User: A proline sits one residue from the end of my target, an Antitoxin Xre/MbcA/ParS-like toxin-binding domain-containing protein from Eubacteriales.

Target: MDMLEFFLNEYEEEAWNRFASCFEDVNIQINGVPQEIVNVIFNILGDNTGYDWLHKSLHKFDGKSAIELLKTKKGEKALKAFIMRLPN

Starting minibinder: PRAAEAMMEELLREARRLAEEQPEIFEDLLEEDEDEDEFGWLDFFAILPPAALRRFRAAWRALRERLGVNTREFWRRFYRRFRDWLRRRRQ

This is the structural model for those sequences.
Amino acid sequence: MDMLEFFLNEYEEEAWNRFASCFEDVNIQINGVPQEIVNVIFNILGDNTGYDWLHKSLHKFDGKSAIELLKTKKGEKALKAFIMRLPN
Amino acid sequence: PRAAEAMMEELLREARRLAEEQPEIFEDLLEEDEDEDEFGWLDFFAILPPAALRRFRAAWRALRERLGVNTREFWRRFYRRFRDWLRRRRQ
Repeated sequence: MDMLEFFLNEYEEEAWNRFASCFEDVNIQINGVPQEIVNVIFNILGDNTGYDWLHKSLHKFDGKSAIELLKTKKGEKALKAFIMRLPN
Repeated sequence: PRAAEAMMEELLREARRLAEEQPEIFEDLLEEDEDEDEFGWLDFFAILPPAALRRFRAAWRALRERLGVNTREFWRRFYRRFRDWLRRRRQ
């Protein structure tokens, strides 16, 4: 199964907005990453771990990193759906 | 600390039961490098069926509020124990 298409089909914008609203803003900005995603990832994974994860090659996405997925709207939606599965 | 360990054991029991009932779910986890301890627990959550996902998230939410445990440390330990069990089982 193509994991990008799987997560893309699970994505719901209202669910993401509710999920993301629960996380405090962080004073860190990462080029190419929407601030709402930075806020979520840094609150879940912590400082250095969150940064490292955003650059990590993801086997489930054919070796693409989160930053690479964020270059397209489909990739961004799939990434958000993936993130929403994480414990918070 | 006893509550966190008790929850860990309960979650491990549920994960092991799922693996016994639907072993194909976790095939990809066995193929990943052992050096992925830092982030491997994220992949565990990516593949859970919806009912199992809801159970794990609910259990975590209840534990988090009571004990103030570090999420990353807890799930890294959980994942390491579960993967070790999976590997021995395949042996």

How does the binder meet that proline?

Reply: Binder W41, F45, W60 and W75 surround it, at target P87. Nearby, binder F39 and L42 lie against target W53. All structures and outcomes here come from computation, with no affinity measured. Each mutant changes the binder and is compared with the running best, initially the starting design.

User: Should I prioritize W41Y+W60D?

Reply: Yes, predicted binding rises greatly, and this becomes the running best. In helix 3, Y41 keeps tryptophan's contact with target P87 but leaves target L45. In helix 4, D60 still touches P87 and adds a hydrogen bond to the target's N88 backbone. A small polar group may suit this chain end, though several other hydrogen bonds disappear and neither mutation is tested alone.

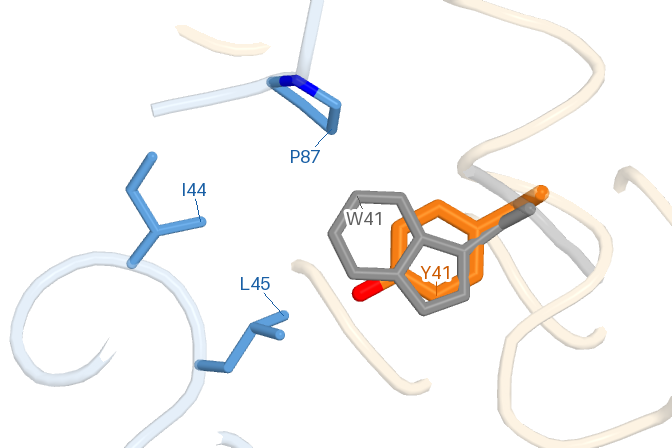
W41Y beside target I44, L45 and P87, with the old side chain gray, the new one orange and target residues blue. Dashes in these pictures mark polar contacts in a single prediction; the text counts only contacts that most of the models share.

User: Is binding preserved, improved or reduced following F45Y+D60Y?

Reply: Sharply reduced, by prediction, with no reliable placement of the binder. Both original residues touch target P87. An added hydroxyl at 45 may fit poorly there, while Y60 removes the carboxylate from beside target N88.

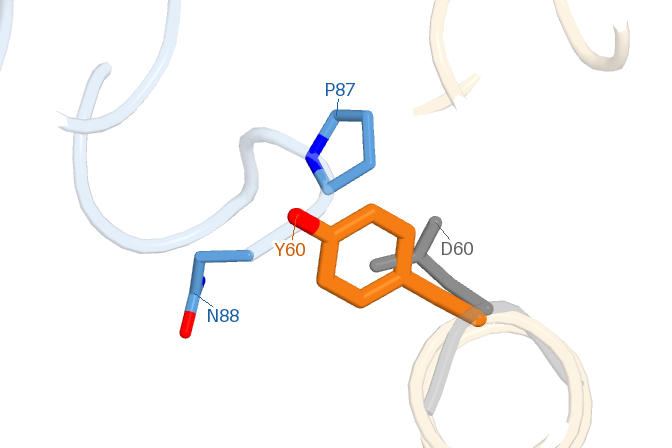
D60Y with target P87 and N88.

User: How does A46V+L48Q affect the bound state?

Reply: The modelled complex is destabilised. In helix 3, V46 keeps alanine's contact with target F82 and adds packing against target F7 and R85. Both it and loop residue Q48 retain backbone hydrogen bonds to R85. However, binder I47 leaves target K60, and binder E38 approaches the like-charged target D52, so the extra bulk may shift the fit.

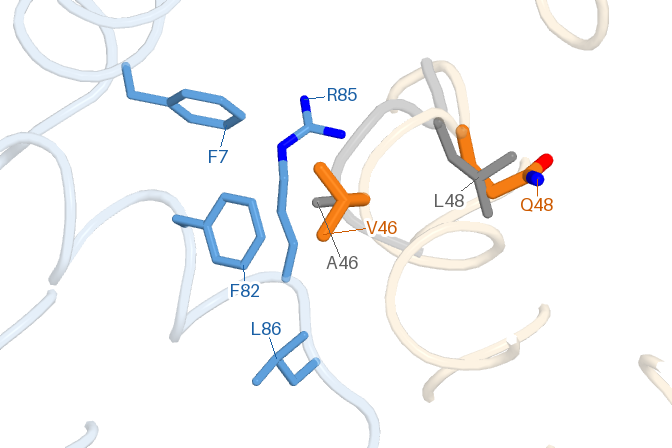
A46V+L48Q with target F7, F82, R85 and L86.

User: What does F39R+L42F do to affinity?

Reply: It probably lowers it a great deal, and no dependable pose emerges. In the running best, loop residue F39 lies against target T49, D52, W53 and K56, while helix 3's L42 meets target L45, W53 and L86. Adding charge and bulk around W53 plausibly spoils that packing.

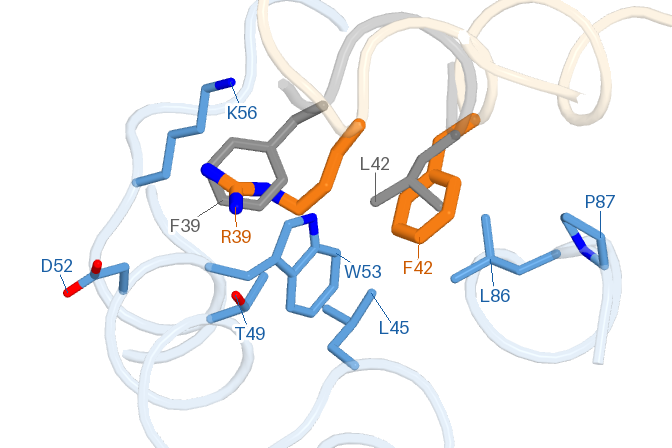
F39R+L42F with target L45, T49, D52, W53, K56 and L86.

User: Is F45L+A46E worth making?

Reply: No, predicted binding falls steeply, leaving the pose uncertain. Leucine removes a ring from beside target P87, and glutamate puts a charge where alanine meets target F82. Burying that charge could be costly.

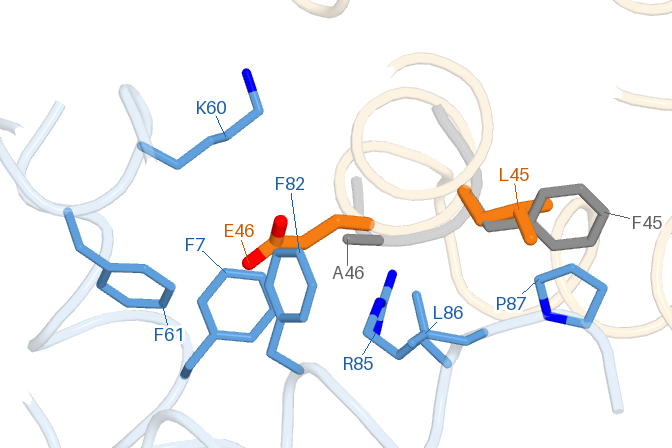
F45L+A46E laid onto the earlier pose, with target F7, F82, R85 and P87.

User: Does binding hold up with D60N+R72E?

Reply: It is predicted to weaken. N60 still touches target P87 but loses the hydrogen bond to target N88. In helix 5, R72 donates hydrogen bonds to the target's I44 and L45 backbone, whereas E72 only grazes I44. Glutamate cannot donate to backbone carbonyls, so either lost link could matter.

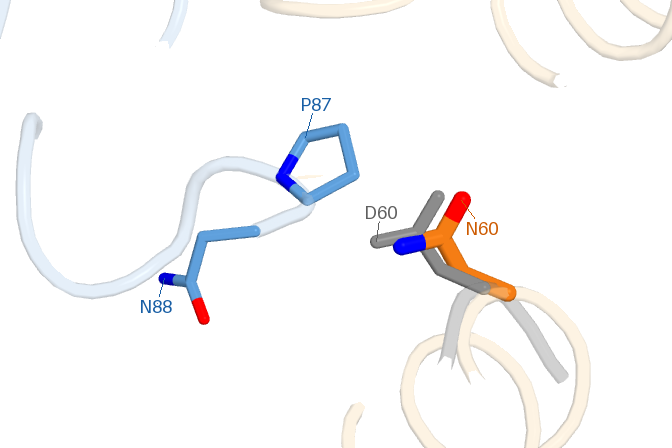
D60N with target P87 and N88.

User: How would you characterise the bound state with F39Y+L48M?

Reply: Less stable, in the model. Y39 retains target T49, W53 and K56 but loses D52. M48 keeps its backbone bond to target R85, and binder E38 regains a hydrogen bond to T49. These modest changes do not clearly explain the decline.

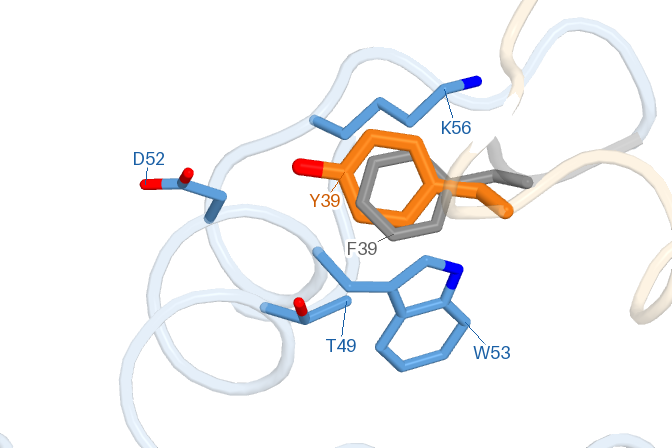
F39Y with target T49, D52, W53 and K56.

User: How does A46F+R57Y change affinity?

Reply: Expected affinity drops sharply, with no trustworthy pose. Phenylalanine may be too large for alanine's place against target F82. Tyrosine also cannot reproduce the guanidinium with which R57, in helix 4, hydrogen-bonds to the target's M84 and L86 backbone.

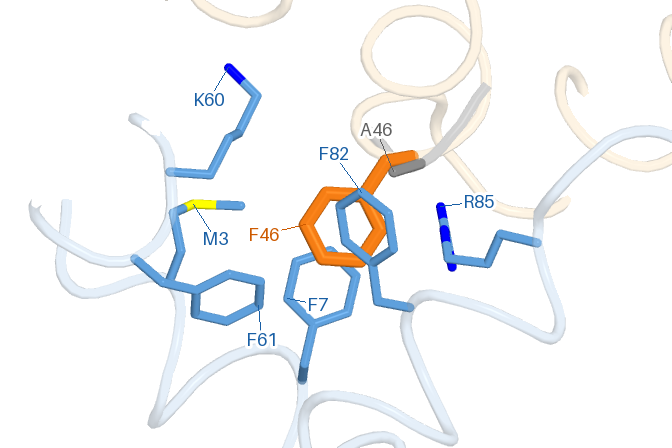
A46F laid onto the earlier pose, with target M3, F7, F82 and R85.

User: Should L42V+R72H be a priority?

Reply: No, computed binding is far weaker and the docking unresolved. Both side chains shorten. Valine may fall short of leucine's partners, target L45, W53 and L86, and histidine may miss the target backbone that R72 reaches.

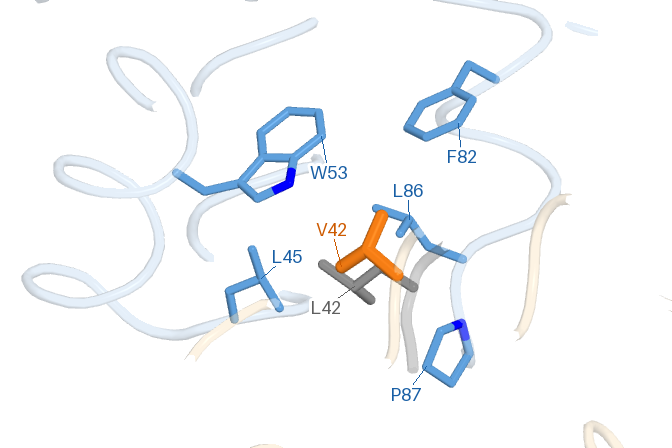
L42V with target L45, W53, F82, L86 and P87.

User: What happens to binding after P1S+E36D?

Reply: It improves in the prediction, making this the running best. Neither proline nor serine at the binder's N-terminus holds a steady target contact. In the loop, D36 keeps glutamate's salt bridge to target K56. A shorter side chain might be cheaper to immobilise, but the contacts leave the gain unexplained.

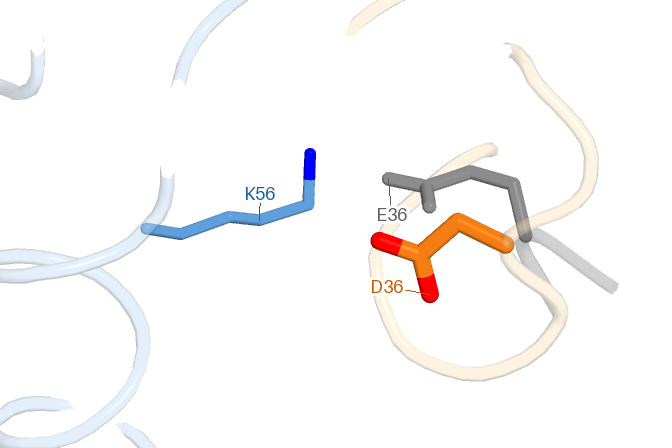
E36D with target K56.

User: What is the impact of F39D+D60R on the bound state?

Reply: It is predicted to be heavily destabilised, with no settled arrangement. D39 removes the ring from beside target W53, and R60 puts a long cation where aspartate bonds to the target's N88 backbone. Two separate patches change, so the cause is ambiguous.

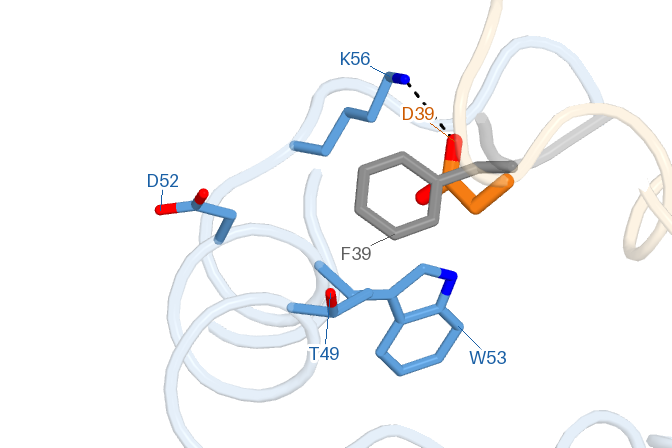
F39D with target T49, D52, W53 and K56.

User: Where does F39N+P49D take affinity?

Reply: Probably far lower. N39 keeps only target W53, giving up T49, D52 and K56, and binder I47 leaves target K60. Loop position 49 merely brushes target R85 as either residue. Lost packing is a plausible cause, though replacing proline could also loosen the loop.

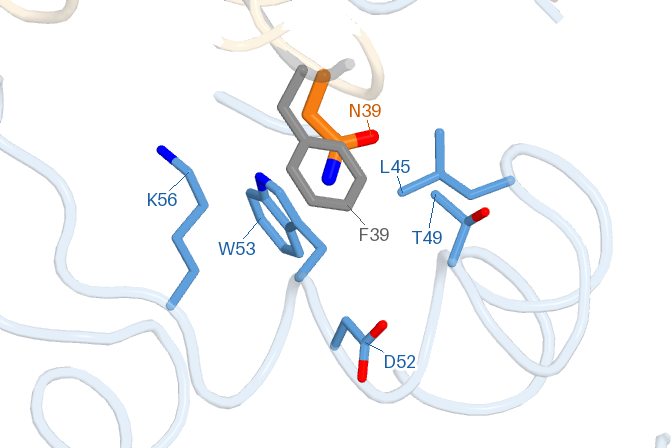
F39N with target L45, T49, D52, W53 and K56.

User: Should I put F39D+D43W ahead of the running best?

Reply: There is no particular reason to: predicted binding is about unchanged, so the running best stays. D39 trades the ring's packing for a salt bridge to target K56. In helix 3, D43 only skims target K60 and F82, while W43 packs against both, plus target M3, F7 and F61. That largely hydrophobic patch may compensate for losing F39.

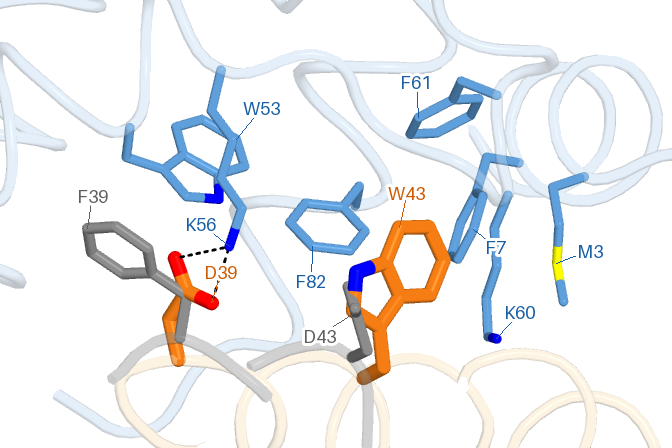
F39D+D43W with target M3, F7, W53, K56, K60, F61 and F82.

User: Is binding improved, preserved or reduced by E34Q+F45R?

Reply: Greatly reduced in the model, which cannot place the binder reliably. Loop residue E34 has no lasting target contact, whereas F45 rests on target L86 and P87. A charge against those nonpolar residues is the likelier problem.

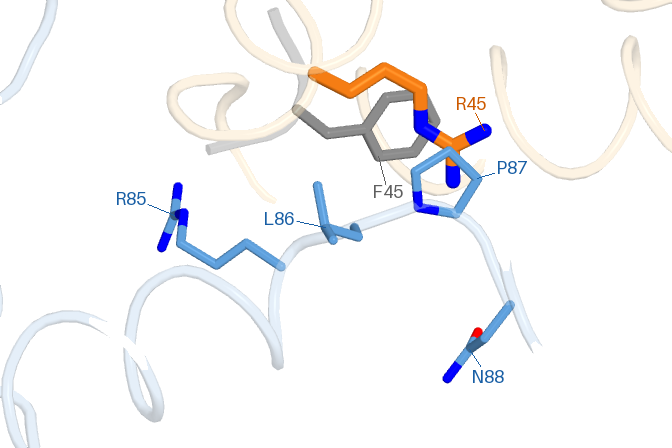
F45R with target R85, L86, P87 and N88.

User: How does the bound state respond to E31K+W75H?

Reply: Its computed stability falls a long way. Position 31, in helix 2, still just brushes target H59, and H75, in helix 5, still meets target P87. The contacts reveal little, though histidine offers less nonpolar surface and K31 brings positive charge toward a lysine-bearing target loop.

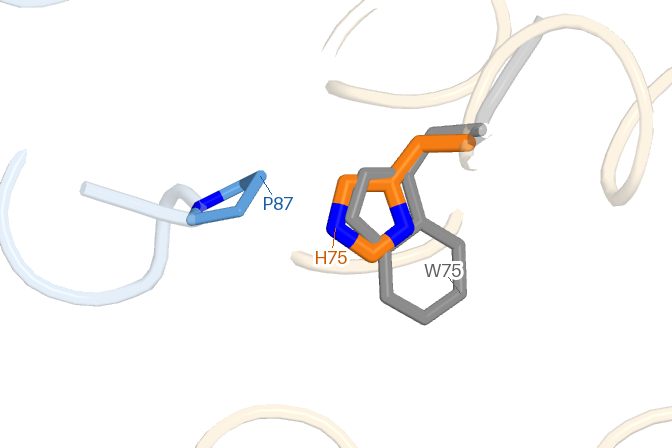
W75H with target P87.

User: How does E38R+R72K alter affinity?

Reply: It probably raises it, and this becomes the running best. Loop residue E38 hardly reaches target T49, whereas R38 packs against target D52 and forms a salt bridge with it. K72 keeps the hydrogen bond to the target's L45 backbone, losing the one to I44 and the packing on L45. Binder E32 replaces D36 as partner to target K56. The new charge pairing at D52 may explain the gain, but it is not isolated.

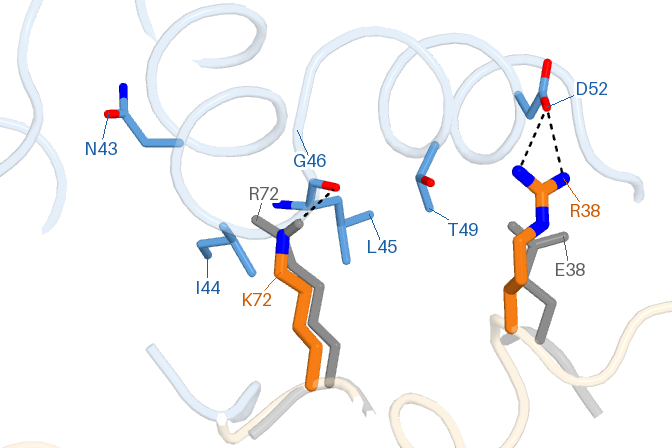
E38R+R72K with target I44, L45, T49 and D52.

User: Would you prioritize L42Y+L48R?

Reply: No, predicted binding drops severely, without a credible pose. Tyrosine brings bulk and a hydroxyl where leucine fits against target L45 and L86. Position 48 binds target R85 through its backbone, and arginine there could add charge repulsion.

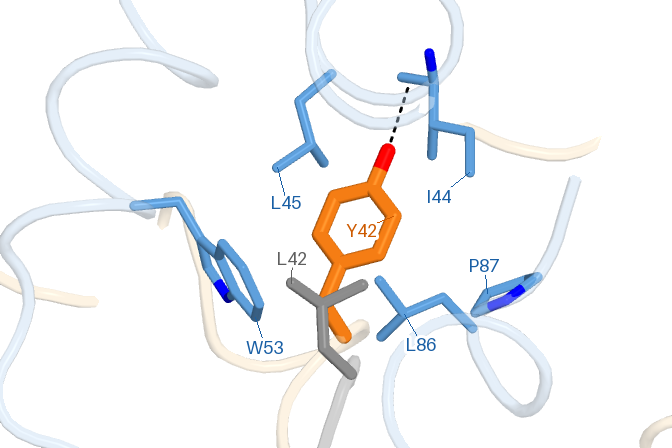
L42Y with target I44, L45, W53, L86 and P87.

User: How does binding fare following E32R+L48A?

Reply: It is much reduced in the prediction. Loop residue E32 pairs with target K56, packs on target H59 and hydrogen-bonds to its backbone. R32 loses all this and puts positive charge near K56. A48 keeps its backbone bond to target R85, so charge reversal seems the likelier cause, despite a salt bridge gained between binder D28 and target K60.

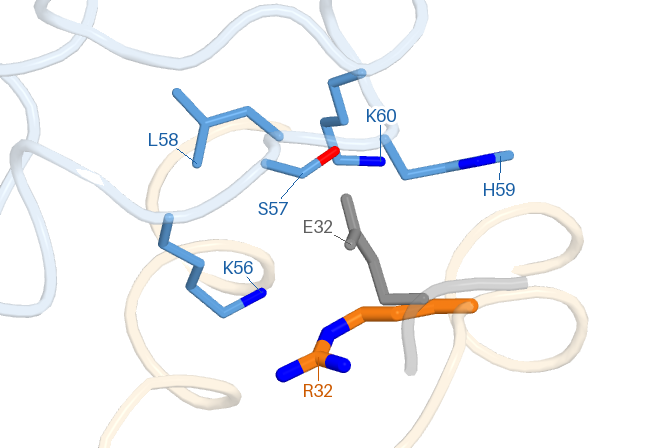
E32R with target K56, S57, L58, H59 and K60.

User: Which design comes out best overall?

Reply: The one carrying P1S+E36D+E38R+W41Y+W60D+R72K. It is predicted to bind far better than the start, with a confidently modelled interface.

Final binder: SRAAEAMMEELLREARRLAEEQPEIFEDLLEEDEDDDRFGYLDFFAILPPAALRRFRAADRALRERLGVNTKEFWRRFYRRFRDWLRRRRQ

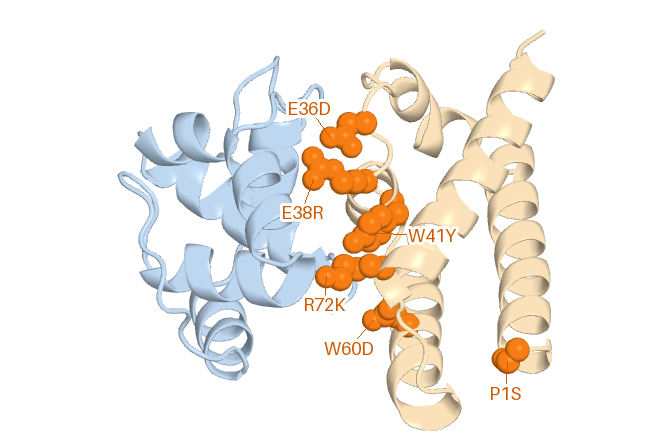
The final complex, with the target pale blue, the binder pale orange and side chains differing from the start as orange spheres.

User: So what does this target want from a binder?

Reply: The predictions favor surrounding target P87 with the rings of binder Y41, F45 and W75, alongside a small acidic D60 that bonds to the target's N88 backbone. They favor leucine at binder 42 against target L45 and L86, and a tiny alanine at 46 against target F82. Binder F39 covers target W53, and its replacement breaks even only in the mutant with W43, which reaches another hydrophobic patch.

Around this core, they favor an acid at binder 32 for target K56, arginine at 38 for target D52, and long hydrogen-bond donors at 57 and 72 for the target backbone. Binder 46 and 48 hold target R85 through their own backbones, and every mutant replacing L48 fares worse.

Because mutations come in pairs, these preferences are inferences. They argue against resizing binder 42, enlarging 46, placing charge at 45 or 46, replacing D60, and facing target K56 with a positive residue at 32.